Researcher: The target is a bacterial KTSC domain-containing protein: MEMIPVNSSNLAAIGYDPDSAVLYIEFKDGSAYEYFDVPQHEYDGLMAADSHGTYAHQNIYKRYRQNKIR

The starting nanobody, numbered sequentially along its chain, is: EVQLVESGGGLVQPGGSLRLSCAASGFTFSRYIMSWVRQAPGKGLEWIGRIFSAGTTEYNPSLQSLVTISRDNSKNTLYLQMNSLRAEDTATYYCARNKTFRIGDFDYWGQGTTVTVSS

Modelled complex:
């Protein structure tokens, strides 16, 4: 799956697998997380947002089950 | 066409060091997580480690003191530095492109390069 670099103070890259509905975020501190059951429209909203970090904080981090990869 | 081509294998004495290279083509190398995997003769696959698209690395805990993974995105090349090699490090070494963040989930593999550690 391709990781798309983003211009953000906290996020380095974002990836999405529509077949499994898993969202992947690499953070600038070196950590990485996966978020489960994220619908396509949420990923589309995240990638279209003016601030990827603000969008993720408001709509992603507390809403979806997550697993810390690193 | 995605291609991964390993090189740098060969015969090395115990205690020696070796750097393996993996030349990548046919995809945007800098956007992919890449792994090194090895297979000793008659054994299963052993994941060595990976390097994330942003450059952070993660290693198999049993090997982390012996190996260093790096990448040069300007050359589309993945590297594996191995130090203090032992006979049990004799294996075919593969680079692999990670399909997901899940370890062991790879969509493309190289042909492998063989490392033999013997006196």
């Amino acid at each position: 799956m391709e990781m798309i670099p983003v211009n953000s103070s906290n996020l380095a890259a974002i990836g999405y697998d529509p077949d499994s509905a898993v969202l992947y975020i690499e953070f600038k501190d070196g950590s990485a997380y996966e978020y489960f059951d994220v619908p396509q429209h949420e990923y589309d909203g995240l990638m279209a947002a003016d601030s990827h970090g603000t969008y993720a904080h408001q709509n992603i981090y507390k809403r979806y089950r997550q697993n810390k990869i690193r | 066409e995605v291609q991964l081509v390993e090189s740098g294998g060969g015969l090395v004495q115990p205690g020696g060091s070796l750097r393996l290279s993996c030349a990548a083509s046919g995809f945007t190398f800098s956007r992919y997580i890449m792994s090194w995997v090895r297979q000793a003769p008659g054994k299963g696959l052993e994941w060595i480690g990976r390097i994330f698209s942003a450059g952070t690395t993660e290693y198999n805990p049993s090997l982390q003191s012996l190996v260093t993974i790096s990448r040069d995105n300007s050359k589309n090349t993945l590297y594996l530095q191995m130090n203090s090699l032992r006979a049990e490090d004799t294996a075919t070494y593969y680079c692999a492109r990670n399909k997901t963040f899940r370890i062991g989930d790879f969509d493309y593999w190289g042909q492998g390069t063989t490392v033999t550690v013997s006196s």

Modeller: All structures and effects on binding here are computed predictions rather than measurements.

Researcher: The first trial is I103->R in the binder's CDR3, where isoleucine makes no steady target contact. Briefly, what happens to binding?

Modeller: It is predicted to suffer, so the starting design remains the current lead. The variant has no reliable placement on the target, and the contacts don't explain why.

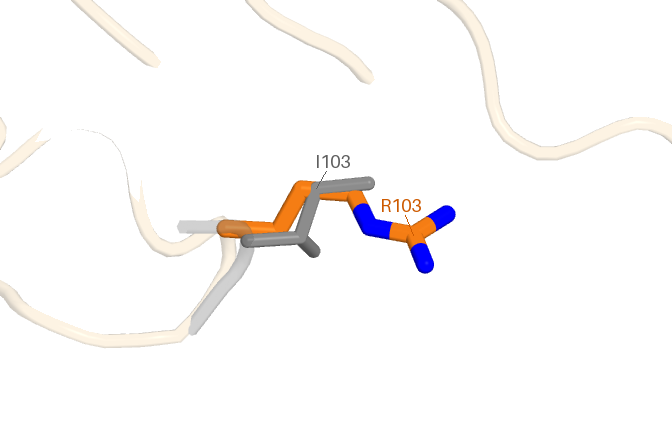
Close-up of I103->R, old side chain gray and new orange, with no target residue (otherwise blue) near enough to draw. Dashes in these pictures mark polar contacts in a single prediction; only those that persist from model to model count as bonds in the text.

Researcher: In CDR1, R31 touches target P5, forms a salt bridge with E2 and shares a backbone hydrogen bond with M3. Would R31->M disrupt binding?

Modeller: Yes, predicted binding weakens, and no dependable pose emerges. Methionine probably leaves the target's acidic E2 without a polar partner.

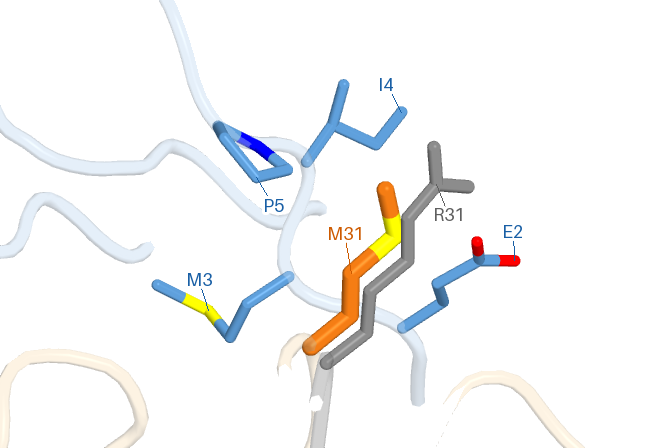
R31->M beside target E2, M3, I4 and P5.

Researcher: E58 in CDR2 only grazes target R70. Does E58->D gain or lose affinity?

Modeller: It gains a great deal of predicted affinity and becomes the current lead. D58 still only grazes R70, while binder F101 adds a contact with target Y33. Those small changes don't readily explain so large a gain.

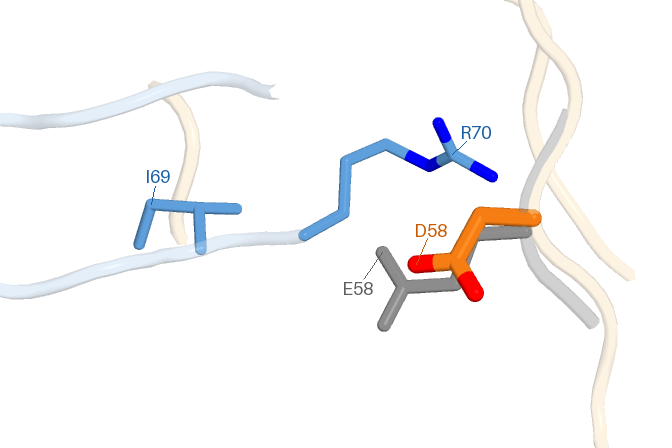
E58->D beside target I69 and R70.

Researcher: F52 in CDR2 rests against target E26 and R70. Does F52->N weaken or strengthen the grip?

Modeller: It greatly weakens the modelled grip, leaving the pose uncertain. Small, polar asparagine probably cannot replace the ring's broad packing surface.

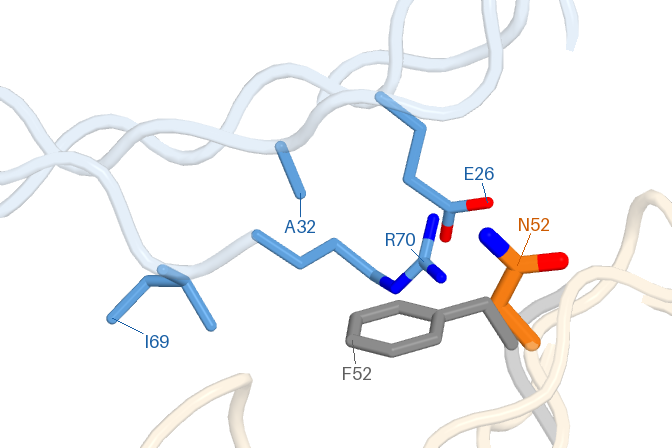
F52->N, laid onto the earlier design's pose, with target E26, A32, I69 and R70.

Researcher: Y32 in CDR1 lies against target M1 and E2. What does Y32->R do to binding?

Modeller: It impairs predicted binding. Arginine keeps both contacts and hydrogen-bonds to M1's backbone, but binder R31 loses target P5 and binder F101 loses target Y33. The added bond apparently cannot offset looser packing elsewhere.

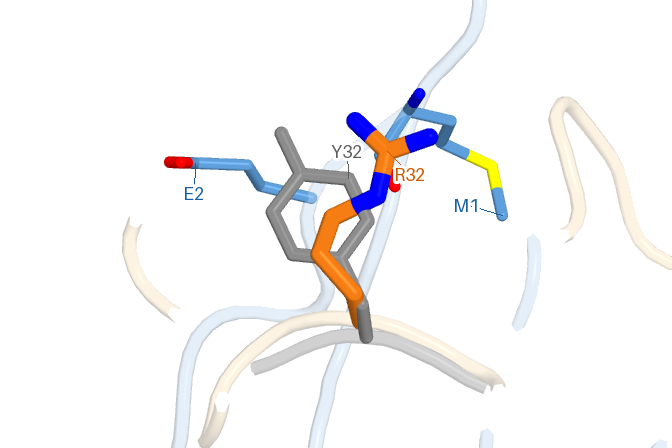
Y32->R beside target M1 and E2.

Researcher: The backbone of A54 in CDR2 hydrogen-bonds to target E26. Would A54->W disrupt binding?

Modeller: Yes, severely in the prediction, with no trustworthy pose. Tryptophan may be too bulky where this loop approaches the target's strand.

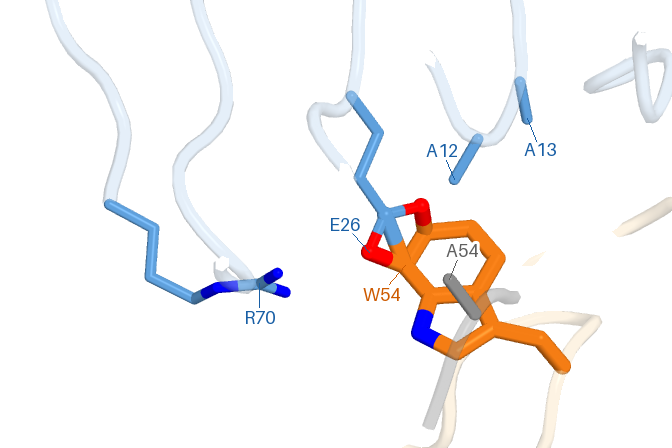
A54->W beside target A12, A13, E26 and R70.

Researcher: F101 in CDR3 nestles among target M1, M3, Y24, A32, Y33 and I69. Does F101->D gain or lose affinity?

Modeller: It loses much of its predicted affinity and cannot be placed confidently. Burying a charge in this largely hydrophobic patch is probably costly.

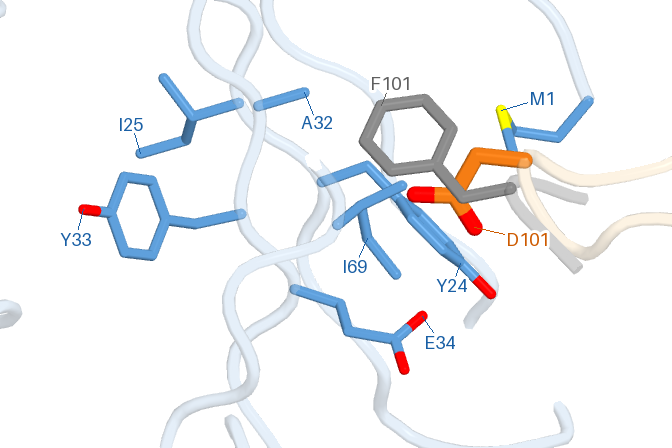
F101->D, laid onto the earlier design's pose, with target residues including M1, Y24, A32 and I69.

Researcher: S53 in CDR2 touches target M3 and hydrogen-bonds to E26 through both backbone and side chain. Does S53->V weaken or strengthen the grip?

Modeller: It strengthens the predicted grip and joins D58 in the current lead. Valine keeps the M3 contact and the backbone bond. Binder D58 now meets target R70, while binder T56 leaves target G30. A nonpolar group beside M3 seems worth more than the hydroxyl's bond.

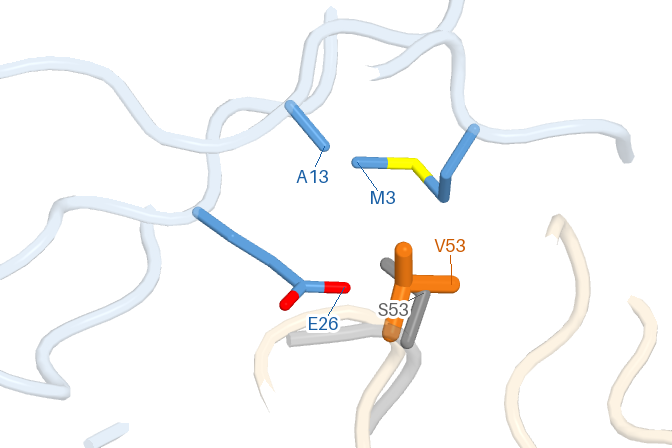
S53->V beside target M3, A13 and E26.

Researcher: F52->I replaces the binder's ring lying against target E26 and R70. Its effect on binding?

Modeller: Predicted binding falls sharply. Isoleucine keeps both contacts, but binder R50 comes near the like-charged target R70, and binder F101 loses target M1 and I25, among other shifts. Hydrophobicity alone seems insufficient, and the flat ring may set how the binder sits.

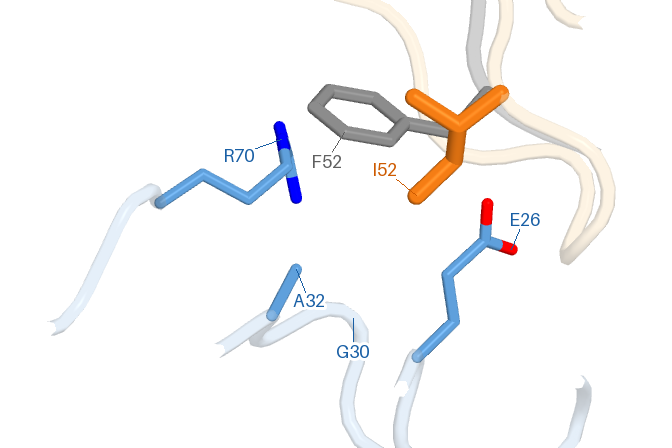
F52->I beside target E26, G30, A32 and R70.

Researcher: Binder R31 now touches target I4 and P5, alongside its E2 salt bridge and M3 backbone bond. Would R31->H disrupt binding?

Modeller: No, predicted binding improves, and H31 enters the current lead. Histidine hydrogen-bonds to E2, touches E2 and P5, and keeps the backbone bond. A compact polar partner apparently suits E2 even without a salt bridge.

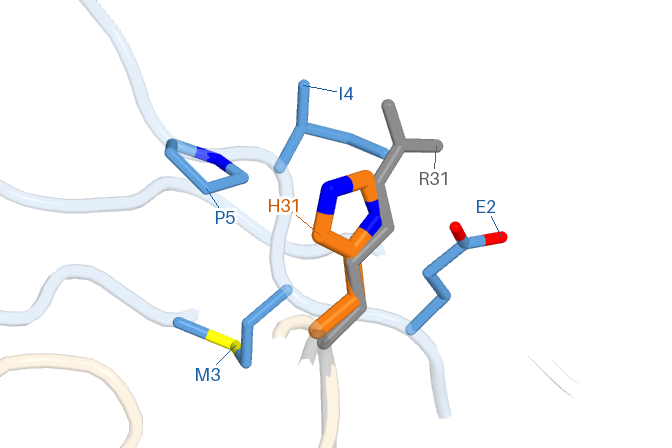
R31->H beside target E2, M3, I4 and P5.

Researcher: Binder D58 now sits against target R70 and forms a salt bridge with it. Does D58->E gain or lose affinity?

Modeller: It loses predicted affinity. Glutamate scarcely contacts R70, and binder T100 loses target Y24. Since the charge is unchanged, aspartate's shorter reach probably positions it better.

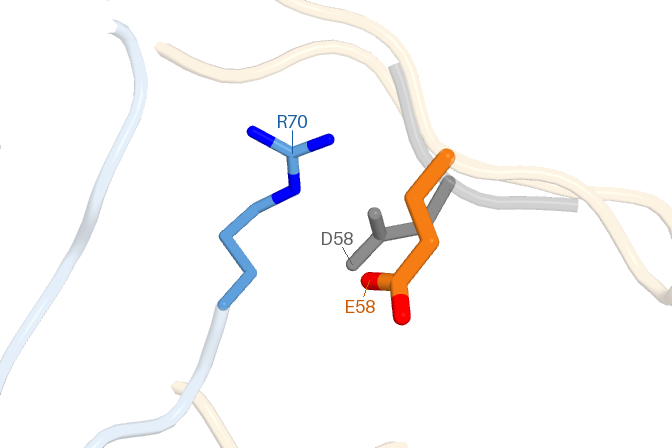
D58->E beside target R70.

Researcher: Binder V53 now contacts target M3 and A13, with a backbone bond to E26. Does V53->S weaken or strengthen the grip?

Modeller: It weakens the computed grip greatly. Serine regains its side-chain bond to E26 but loses A13, again suggesting that nonpolar packing matters more here.

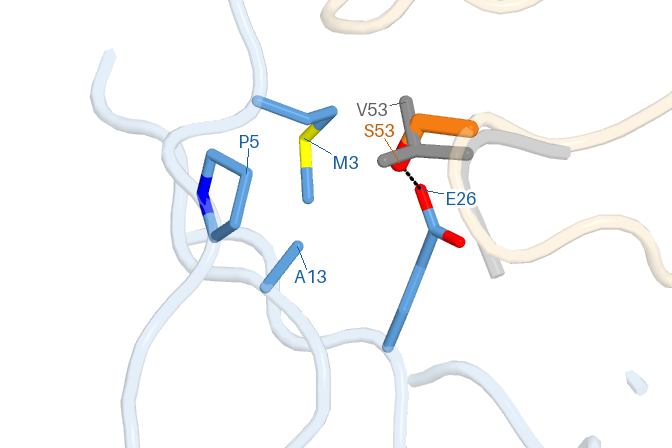
V53->S beside target M3, P5, A13 and E26.

Researcher: Binder F101 now touches target M1, M3, Y24, I25, A32, Y33, E34 and I69. How does F101->W affect binding?

Modeller: The replacement impairs predicted binding. Tryptophan retains only M1, M3, Y24 and I69, and binder T100 loses target Y24. The larger ring probably cannot settle as snugly.

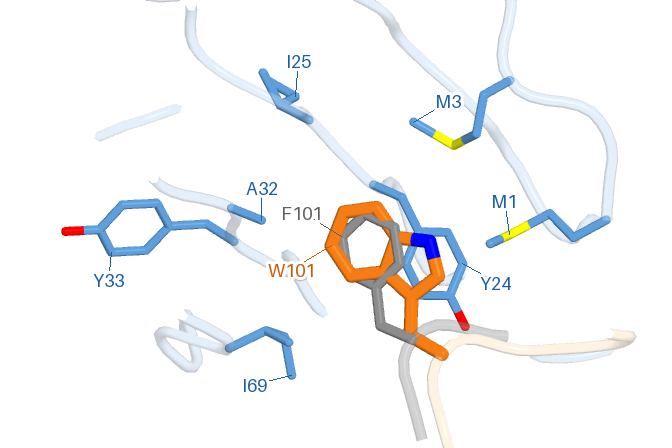
F101->W among target M1, M3, Y24, I25, A32, Y33 and I69.

Researcher: Would F101->I, replacing the binder's phenylalanine in that same patch, disrupt binding?

Modeller: Yes, a large loss is predicted. Isoleucine reaches only target Y24 and I69, and binder T100 again loses Y24. A shorter, branched side chain likely underfills the site.

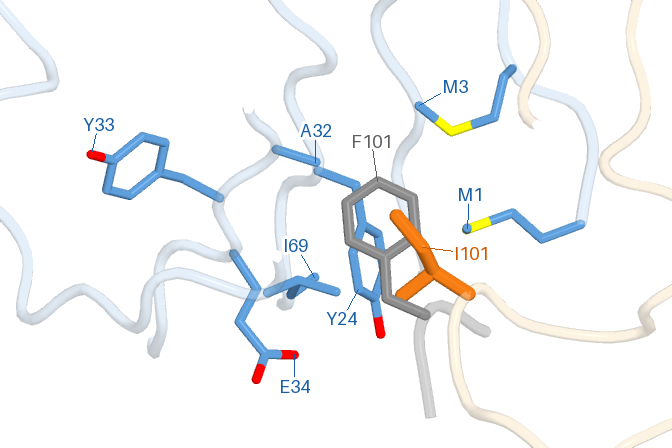
F101->I among target M1, M3, Y24, A32, Y33, E34 and I69.

Researcher: V53->A replaces the binder's valine beside target M3 and A13. Is affinity gained or lost?

Modeller: Predicted affinity drops steeply. Alanine keeps M3 and the backbone bond to target E26 but misses A13, while CDR3 loses some packing. Being nonpolar seems inadequate without valine's bulk.

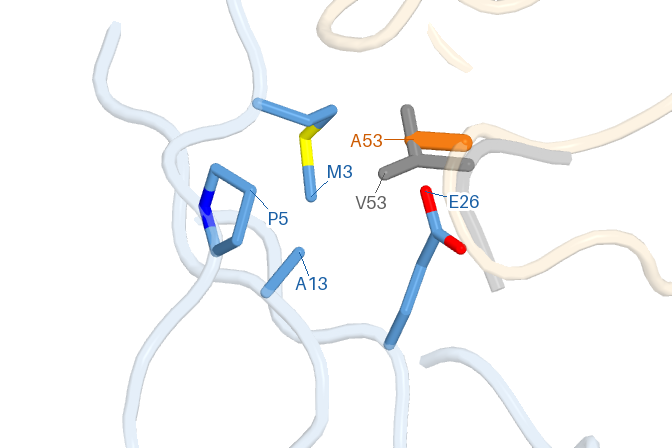
V53->A beside target M3, P5, A13 and E26.

Researcher: Does F52->R, where the binder's ring meets target E26 and R70, weaken or strengthen the grip?

Modeller: It greatly weakens the predicted grip. Arginine forms a salt bridge with E26 and bonds to target G30's backbone, but loses R70. Binder V53 and A54 lose their backbone bonds to E26, and V53 leaves target A13. The new charge pair may displace the loop's own hold on E26.

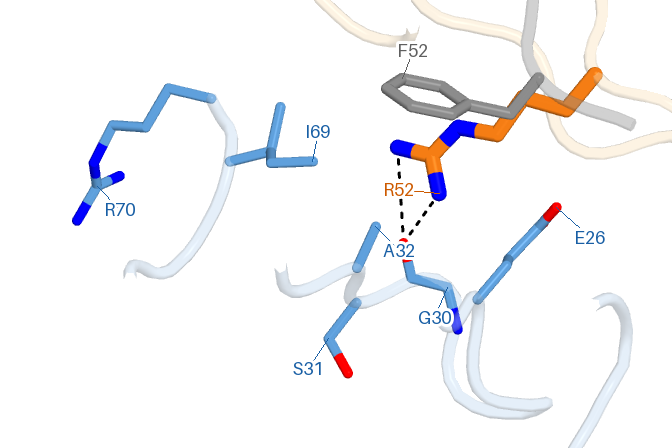
F52->R beside target E26, G30, S31, A32, I69 and R70.

Researcher: Which design ranks highest overall?

Modeller: The one carrying R31->H, S53->V and E58->D, with a confidently modelled interface and far better predicted binding than the start: EVQLVESGGGLVQPGGSLRLSCAASGFTFSHYIMSWVRQAPGKGLEWIGRIFVAGTTDYNPSLQSLVTISRDNSKNTLYLQMNSLRAEDTATYYCARNKTFRIGDFDYWGQGTTVTVSS

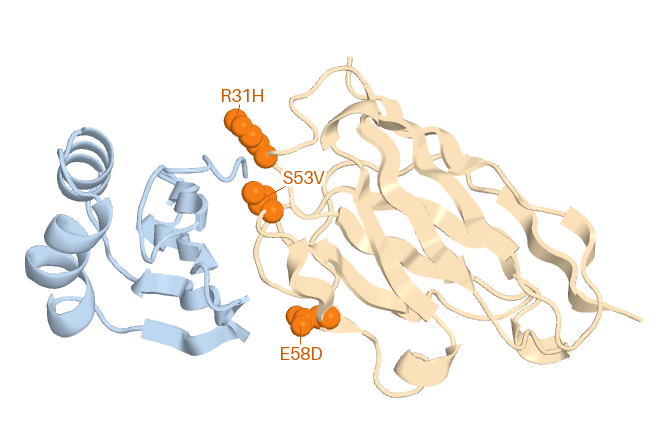
The final complex, target pale blue and binder pale orange, with side chains that differ from the start as orange spheres.

Researcher: What does this target want from a binder?

Modeller: The predictions favor phenylalanine at two binder positions: 101, in the hydrophobic patch around target M3, Y24 and I69, and 52, against target E26 and R70. They prefer valine at 53 to reach target M3 and A13, and alanine over tryptophan at 54, with both backbones bonded to E26. Around these, they favor polar histidine at 31 for target E2, tyrosine at 32 against target M1 and E2, and the short acid aspartate at 58 for target R70.

They disfavor charge or altered shape at 52 and 101, a smaller residue at 53, methionine at 31, and arginine at 32 or 103. An added hydrogen bond or salt bridge is not expected to help when the surrounding fit suffers.